Interviewer: How does an antibody grip a site that mixes an extended stretch of backbone with helices bearing both oily and charged side chains? That is the problem posed by this bacterial HigA family addiction module antidote protein.

The target sequence: MAQQTKAKLDFIHPGEILALDFLEPMKITAYQLSKSIGIQQTRISEVIADKRGITADTALRLSRYFGNSAQFWMNLQVQYDLRIAQEKNADVYAQISTVSVA

The starting antibody Fv: VH: EVQLVQSGAEVKKPGESLKISCKGSGYTSPFDTVGWVRQMPGKGLEWMGDINLMNSVATYSEKFKVQVTISADKSISTAYLQWSSLKASDTAMYYCARTTRSYSGGTLTVSFYWGQGTLVTVSS VL: DIVMTQTPLSLSVTPGQPASISCRSSQSLLSSNSKPRLHWYLQKPGQSPQLLIYKLSIRLSGVPDRFSGSGSGTDFTLKISRVEAEDVGVYYCSQDLNGKITFGQGTKVEIK

The predicted pose of the binder on its target:
């Protein structure tokens, strides 16, 4: 019996990962998170709503709280930013010539 | 491959207690949540509640909140559904379900597993 | 609780013909990150439920592309472009917004 067990999602904002893979499974509200890491709830809500990116400061606070690395959070943000930029401006980047090195 | 294995079918009388189990295999994840779903004979699916295996925090459907207890033993990756006093209306199939998540290279993989079901029959 | 309402509750389809199942939620299923929290399950006769479509339109691995989900806000549709014998069973929509899950009543699909 073949089980259809997996879904793959590309192009994930770090806020979606925070909400769906940390807060929801752990039953932690945005309010509880904001109090625990010392960031205003509105900033947390904006990250979750894909309206604000994760800064290095936020990543360090999240990593302390959840016990993972700050690099985990920064890598998510970098991958997202590169995908967005590429989708919006691919032609601009394609016109840039690679420097010649002897 | 993760498999969810539920405890065997039960035949009980009204007023008796019961605790059924849902054991995962081949996995340990801090984000595992196991849910319980009831299906009465000939009826649809009803979510009863779920529990996070790592912190034992449970969320219940309002309908089932006072009727059952959901618990977990994270050391053996097992969730439980428990009645203190069964009623004939508790006759149903009970499924457990689990969702896990993993990340690699900006891709989220969400995996979904269902147990085989535990038939509970409550009659005098 | 968010009420999920399916129509029709029963559907007989000639093999090879399309089928369409409607699901309506009592409130919007959009999350804060703009993806509807609406899922579709199939329960084949004598089997556990299985997830077909995750978050509106994402097919699980191994689900044929004849299955597609669409919709917005509170109105959602599962389409089967060409029904096959293996597609028989009861289809459920569900939502998991805000940490509590509700299912539609189910739509029994059978071959006539």

Designer: Every structure and binding outcome here is computed, and nothing is measured. Binder residues carry HC or LC for the heavy or light chain, and unprefixed residues are the target's. Numbering runs sequentially along each chain.

In the starting model, the third HC loop pairs with the target's backbone at Thr5, Ala7 and Leu9. The other HC loops cover residues between Asp21 and Lys27, while the LC forms salt bridges to Glu16 and Glu24.

Interviewer: The first round puts aspartate in place of HC Val110 and leucine in place of HC Tyr113. What happens?

Designer: Predicted binding is weaker than for the start. HC Val110 originally makes a backbone hydrogen bond with target Ala7, and HC Tyr113 rests against Thr5. The variant cannot be placed reliably. Aspartate may suit strand pairing poorly, but the mutations' effects cannot be separated.

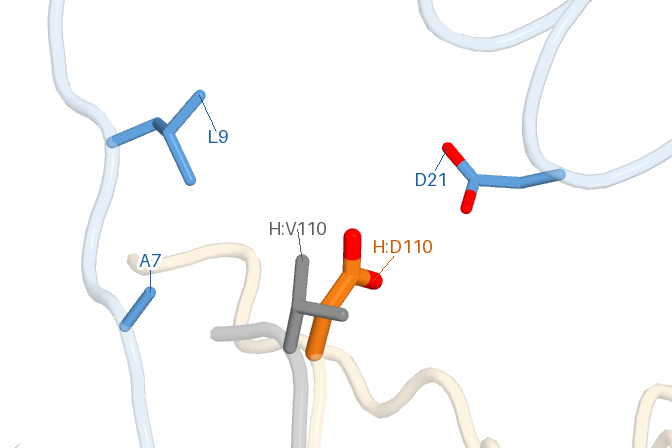
Aspartate in place of HC Val110, overlaid on the earlier pose near target Ala7, Leu9 and Asp21, with the old side chain gray, the new orange and the target blue. Each close-up shows one of several predicted models, with close polar atoms joined by dashes; the description keeps to bonds found in a majority of the models.

Interviewer: And asparagine in place of HC Gly106?

Designer: It is about level by the score, so the start stays. The glycine's backbone hydrogen bond to target Gln79 gives way to packing against Asn75 and Gln79. Added contacts elsewhere bring no clear advantage.

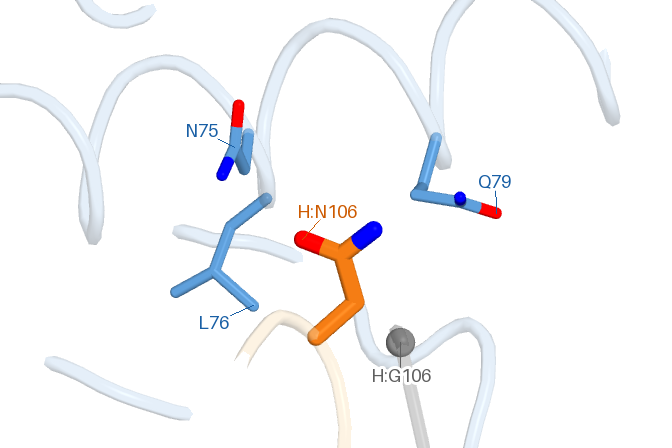
Asparagine in place of HC Gly106, beside target Asn75, Leu76 and Gln79.

Interviewer: What about aspartate in place of HC Tyr103?

Designer: The calculation strongly disfavors it. The tyrosine lies against target Ile17, Asp21 and Phe72 and hydrogen-bonds to Asp21, whereas the variant has no dependable pose. Aspartate probably sacrifices nonpolar contact while bringing like charges together.

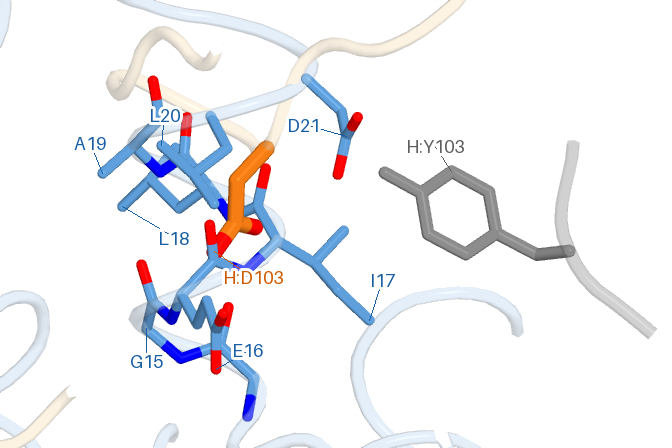
Aspartate in place of HC Tyr103, overlaid on the earlier pose beside target Pro14 through Asp21.

Interviewer: How do isoleucine in place of HC Asn55 and methionine in place of HC Leu108 fare?

Designer: The pair is inferior by the score. HC Asn55 hydrogen-bonds to the backbone of target Met26, which an isoleucine side chain cannot do. HC Leu108 pairs with Leu9's backbone and touches Leu9 and Ile12. The new arrangement is uncertain, and either mutation could be responsible.

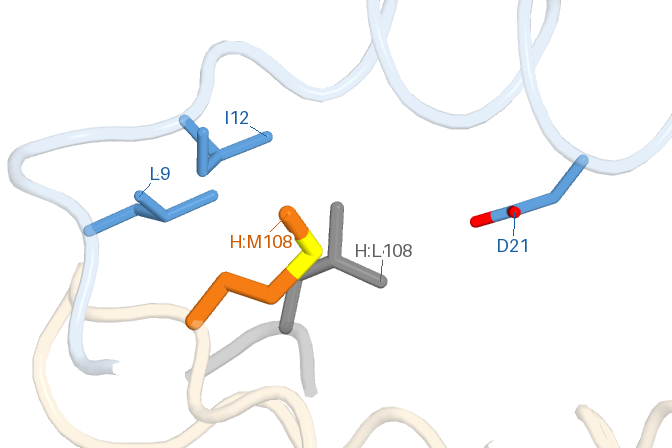
Methionine in place of HC Leu108, near target Leu9, Ile12 and Asp21.

Interviewer: What comes of leucine in place of HC Tyr103 with asparagine in place of HC Gly106?

Designer: Predicted binding is stronger, and both carry forward in the best design so far. The leucine gives up the tyrosine's hydrogen bond and nestles against target Phe22, Asn68 and Phe72. The asparagine bonds to Asn75, replacing the glycine's link to Gln79. Since that asparagine alone changes little, the leucine seems to matter, perhaps by fitting the aromatic patch, though it may need its partner.

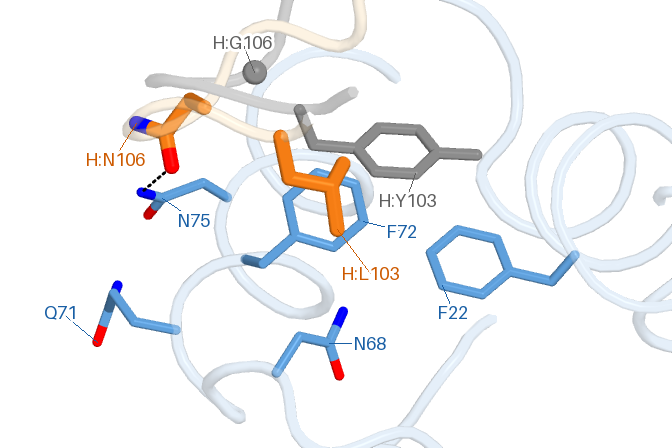
Leucine in place of HC Tyr103 and asparagine in place of HC Gly106, with the old binder overlaid on the new pose near target Phe22, Phe72 and Asn75.

Interviewer: Next, aspartate in place of HC Thr109 and serine in place of LC Asn33?

Designer: Predicted binding is essentially unchanged, and neither is kept. The serine hydrogen-bonds to target Glu16 and, through its backbone, to target Asp50, which the asparagine only grazes. However, the aspartate loses the threonine's packing on Lys6, and HC Leu108 loses its backbone bond with Leu9. Gains and losses may cancel.

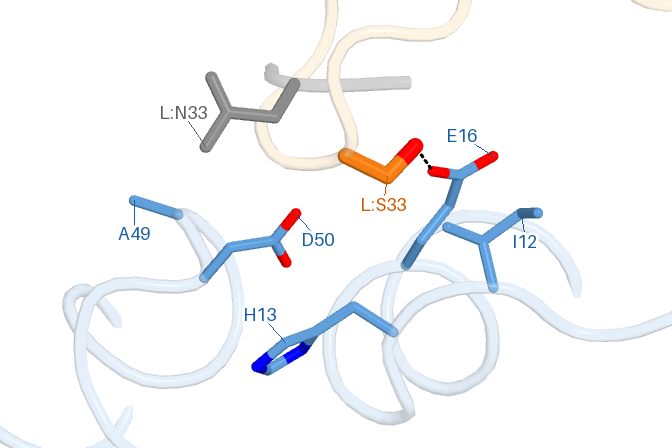
Serine in place of LC Asn33, near target Glu16, Ala49 and Asp50.

Interviewer: And tryptophan in place of HC Pro30?

Designer: It is disfavored by the calculation. Both residues touch target Met26, but HC Arg101 now loses Pro25 and HC Asn106 loses Asn75. The bulky ring, or the loss of proline's rigidity, may unsettle neighboring loops.

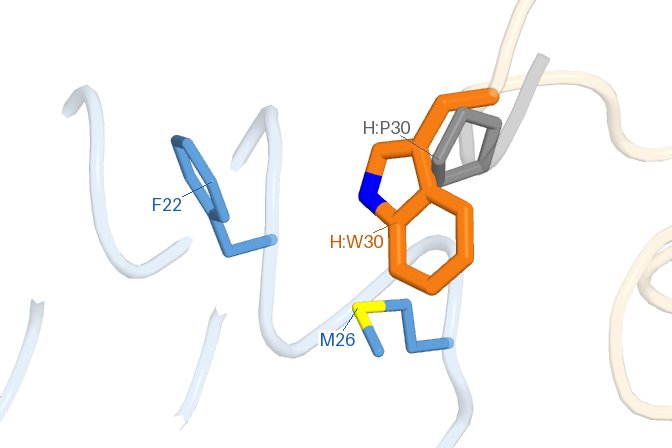
Tryptophan in place of HC Pro30, with the old binder overlaid on the new pose near target Phe22 and Met26.

Interviewer: This round has threonine in place of HC Ala58 and glycine in place of HC Asn106. The result?

Designer: By the score, it is inferior to the best design so far. Glycine forfeits the hydrogen bond and packing with target Asn75. The alanine only brushes Lys27, and the threonine finds no lasting contact. That suggests the asparagine is useful here, without isolating it.

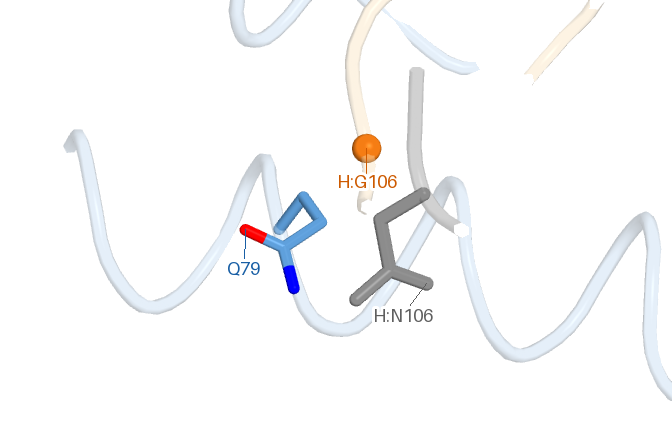
Glycine in place of HC Asn106, with the old binder overlaid on the new pose near target Gln79.

Interviewer: What does glutamine in place of HC Tyr113 do?

Designer: It weakens predicted binding. In this design the tyrosine both touches and hydrogen-bonds to target Gln4, while glutamine keeps only the packing. The ring's reach and rigidity may be what position that bond.

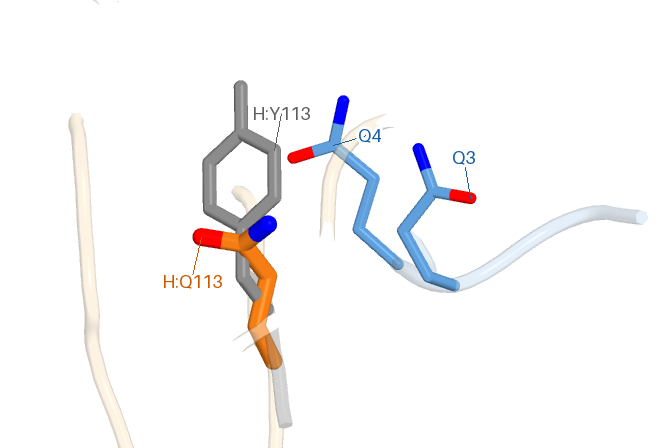
Glutamine in place of HC Tyr113, beside target Gln3 and Gln4.

Interviewer: And arginine in place of HC Asn55?

Designer: It is far superior by the score and becomes the best design so far. Asparagine bonds to the backbone of target Met26; arginine reaches the backbones of both Met26 and Lys27 and lies against Met26. Its length and hydrogen-bond donors plausibly suit the exposed carbonyls at this helix end.

The pose also shifts. HC Asn106 leaves Asn75 to pair with Leu9's backbone, and HC Leu108, HC Val110 and HC Phe112 now pair with Ala7, Thr5 and Gln3. This new strand register may contribute to the gain.

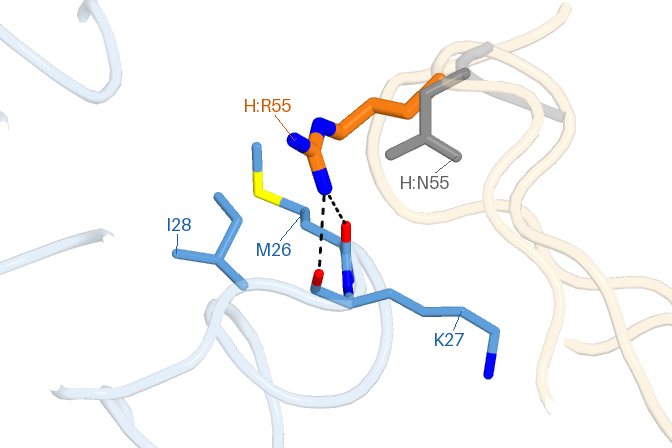
Arginine in place of HC Asn55, beside target Met26, Lys27 and Ile28.

Interviewer: How about histidine in place of HC Asn52?

Designer: Predicted binding is much weaker. Histidine touches target Pro25 and Met26 but lacks the asparagine's hydrogen bond to Pro25's backbone, and the strand pairing slips back to its earlier register. The small amide may help anchor the newer pose.

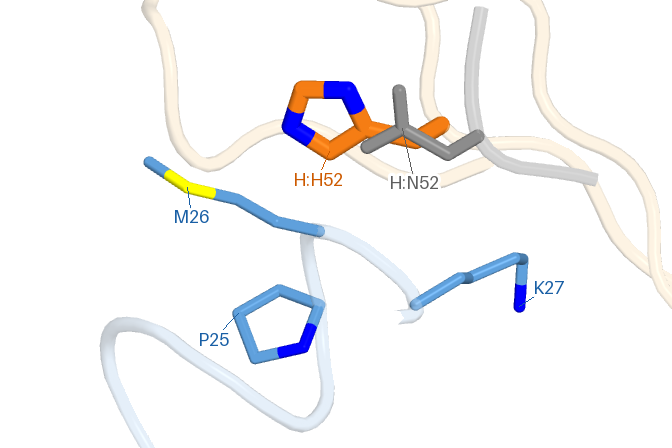
Histidine in place of HC Asn52, beside target Pro25, Met26 and Lys27.

Interviewer: And tyrosine in place of LC Arg37?

Designer: The calculation disfavors it. A salt bridge with target Glu24 is traded for packing against Leu20, which apparently does not repay the lost charge pairing.

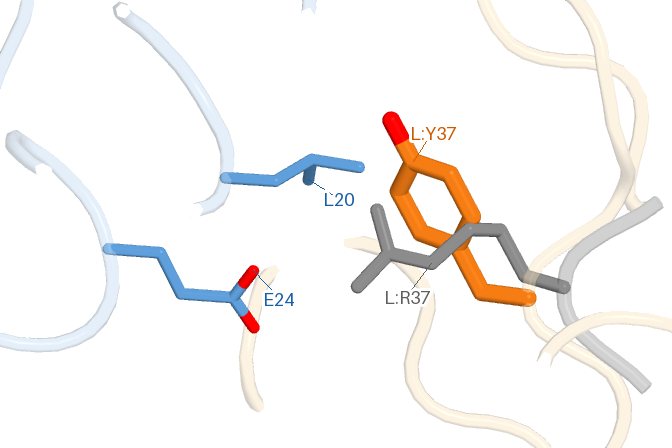
Tyrosine in place of LC Arg37, near target Leu20 and Glu24.

Interviewer: What happens with leucine in place of HC Val110?

Designer: It is far inferior by the score. Valine pairs with target Thr5's backbone and packs against that residue, while the variant yields no trustworthy pose. Valine's branching close to the backbone favors strands, a feature that leucine and the earlier aspartate both lack, so shape may be the issue.

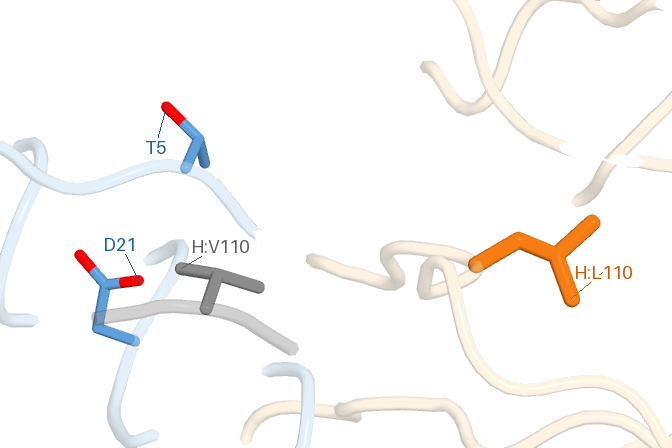
Leucine in place of HC Val110, overlaid on the earlier pose near target Thr5 and Asp21.

Interviewer: And glutamate in place of HC Ile51?

Designer: Predicted binding is far weaker, which the contacts do not readily explain. Isoleucine scarcely reaches target Lys27, and glutamate makes no consistent contact, although LC Ser34 loses its bond to Glu16. A charge here might disturb the antibody's own packing.

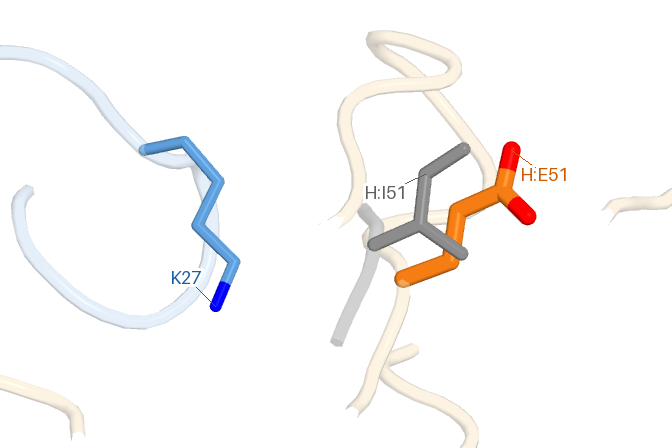
Glutamate in place of HC Ile51, near target Lys27.

Interviewer: What about tyrosine in place of HC Leu103 with glutamine in place of HC Ser111?

Designer: The pair is heavily disfavored by the calculation. Leucine's contacts with target Leu9, Phe22 and Phe72 give way to tyrosine's with Phe11, Ile17 and Asp21, including a hydrogen bond to Asp21. Glutamine trades the serine's bond to Gln4 for packing on Lys6. The earlier register returns, and neither mutation can be blamed alone.

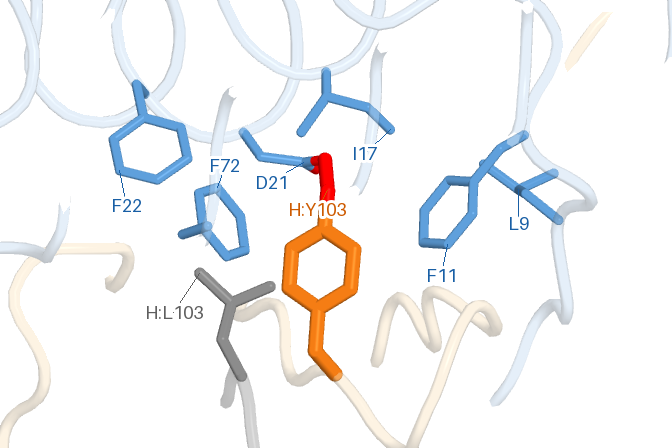
Tyrosine in place of HC Leu103, among target Leu9, Phe11, Ile17, Asp21, Phe22 and Phe72.

Interviewer: Which design ranks highest overall?

Designer: The one with arginine in place of HC Asn55, leucine in place of HC Tyr103 and asparagine in place of HC Gly106. Its predicted binding is far stronger than the start's, and its interface is modelled with confidence.

Its sequence: VH: EVQLVQSGAEVKKPGESLKISCKGSGYTSPFDTVGWVRQMPGKGLEWMGDINLMRSVATYSEKFKVQVTISADKSISTAYLQWSSLKASDTAMYYCARTTRSLSGNTLTVSFYWGQGTLVTVSS VL: DIVMTQTPLSLSVTPGQPASISCRSSQSLLSSNSKPRLHWYLQKPGQSPQLLIYKLSIRLSGVPDRFSGSGSGTDFTLKISRVEAEDVGVYYCSQDLNGKITFGQGTKVEIK

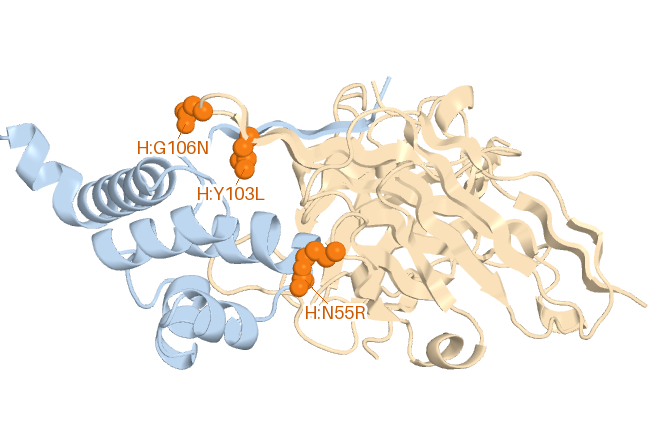
The whole final complex, with the target pale blue, the binder pale orange and side chains that differ from the start as orange spheres.

Interviewer: So what does this target want from a binder?

Designer: The predictions favor a strand paired with target Gln3, Thr5, Ala7 and Leu9, with valine at HC 110, asparagine at HC 106 bonding to Asp10, and tyrosine retained at HC 113. Beside it, a nonpolar leucine at HC 103 meets Leu9, Phe22 and Phe72.

They also favor hydrogen-bond donors for the target backbone from Pro25 to Lys27: a compact asparagine at HC 52 and a long arginine at HC 55. Opposite charges complete the interface, with LC Arg37 on Glu24, LC Lys55 on Glu16, HC Arg101 on Asp21 and HC Asp50 on Lys27, though only the first is probed by mutation.

The calculations argue against acidic residues at HC 51 or HC 103, bulky rings at HC 30, HC 52 or LC 37, and even the modest step from valine to leucine at HC 110 in the paired strand.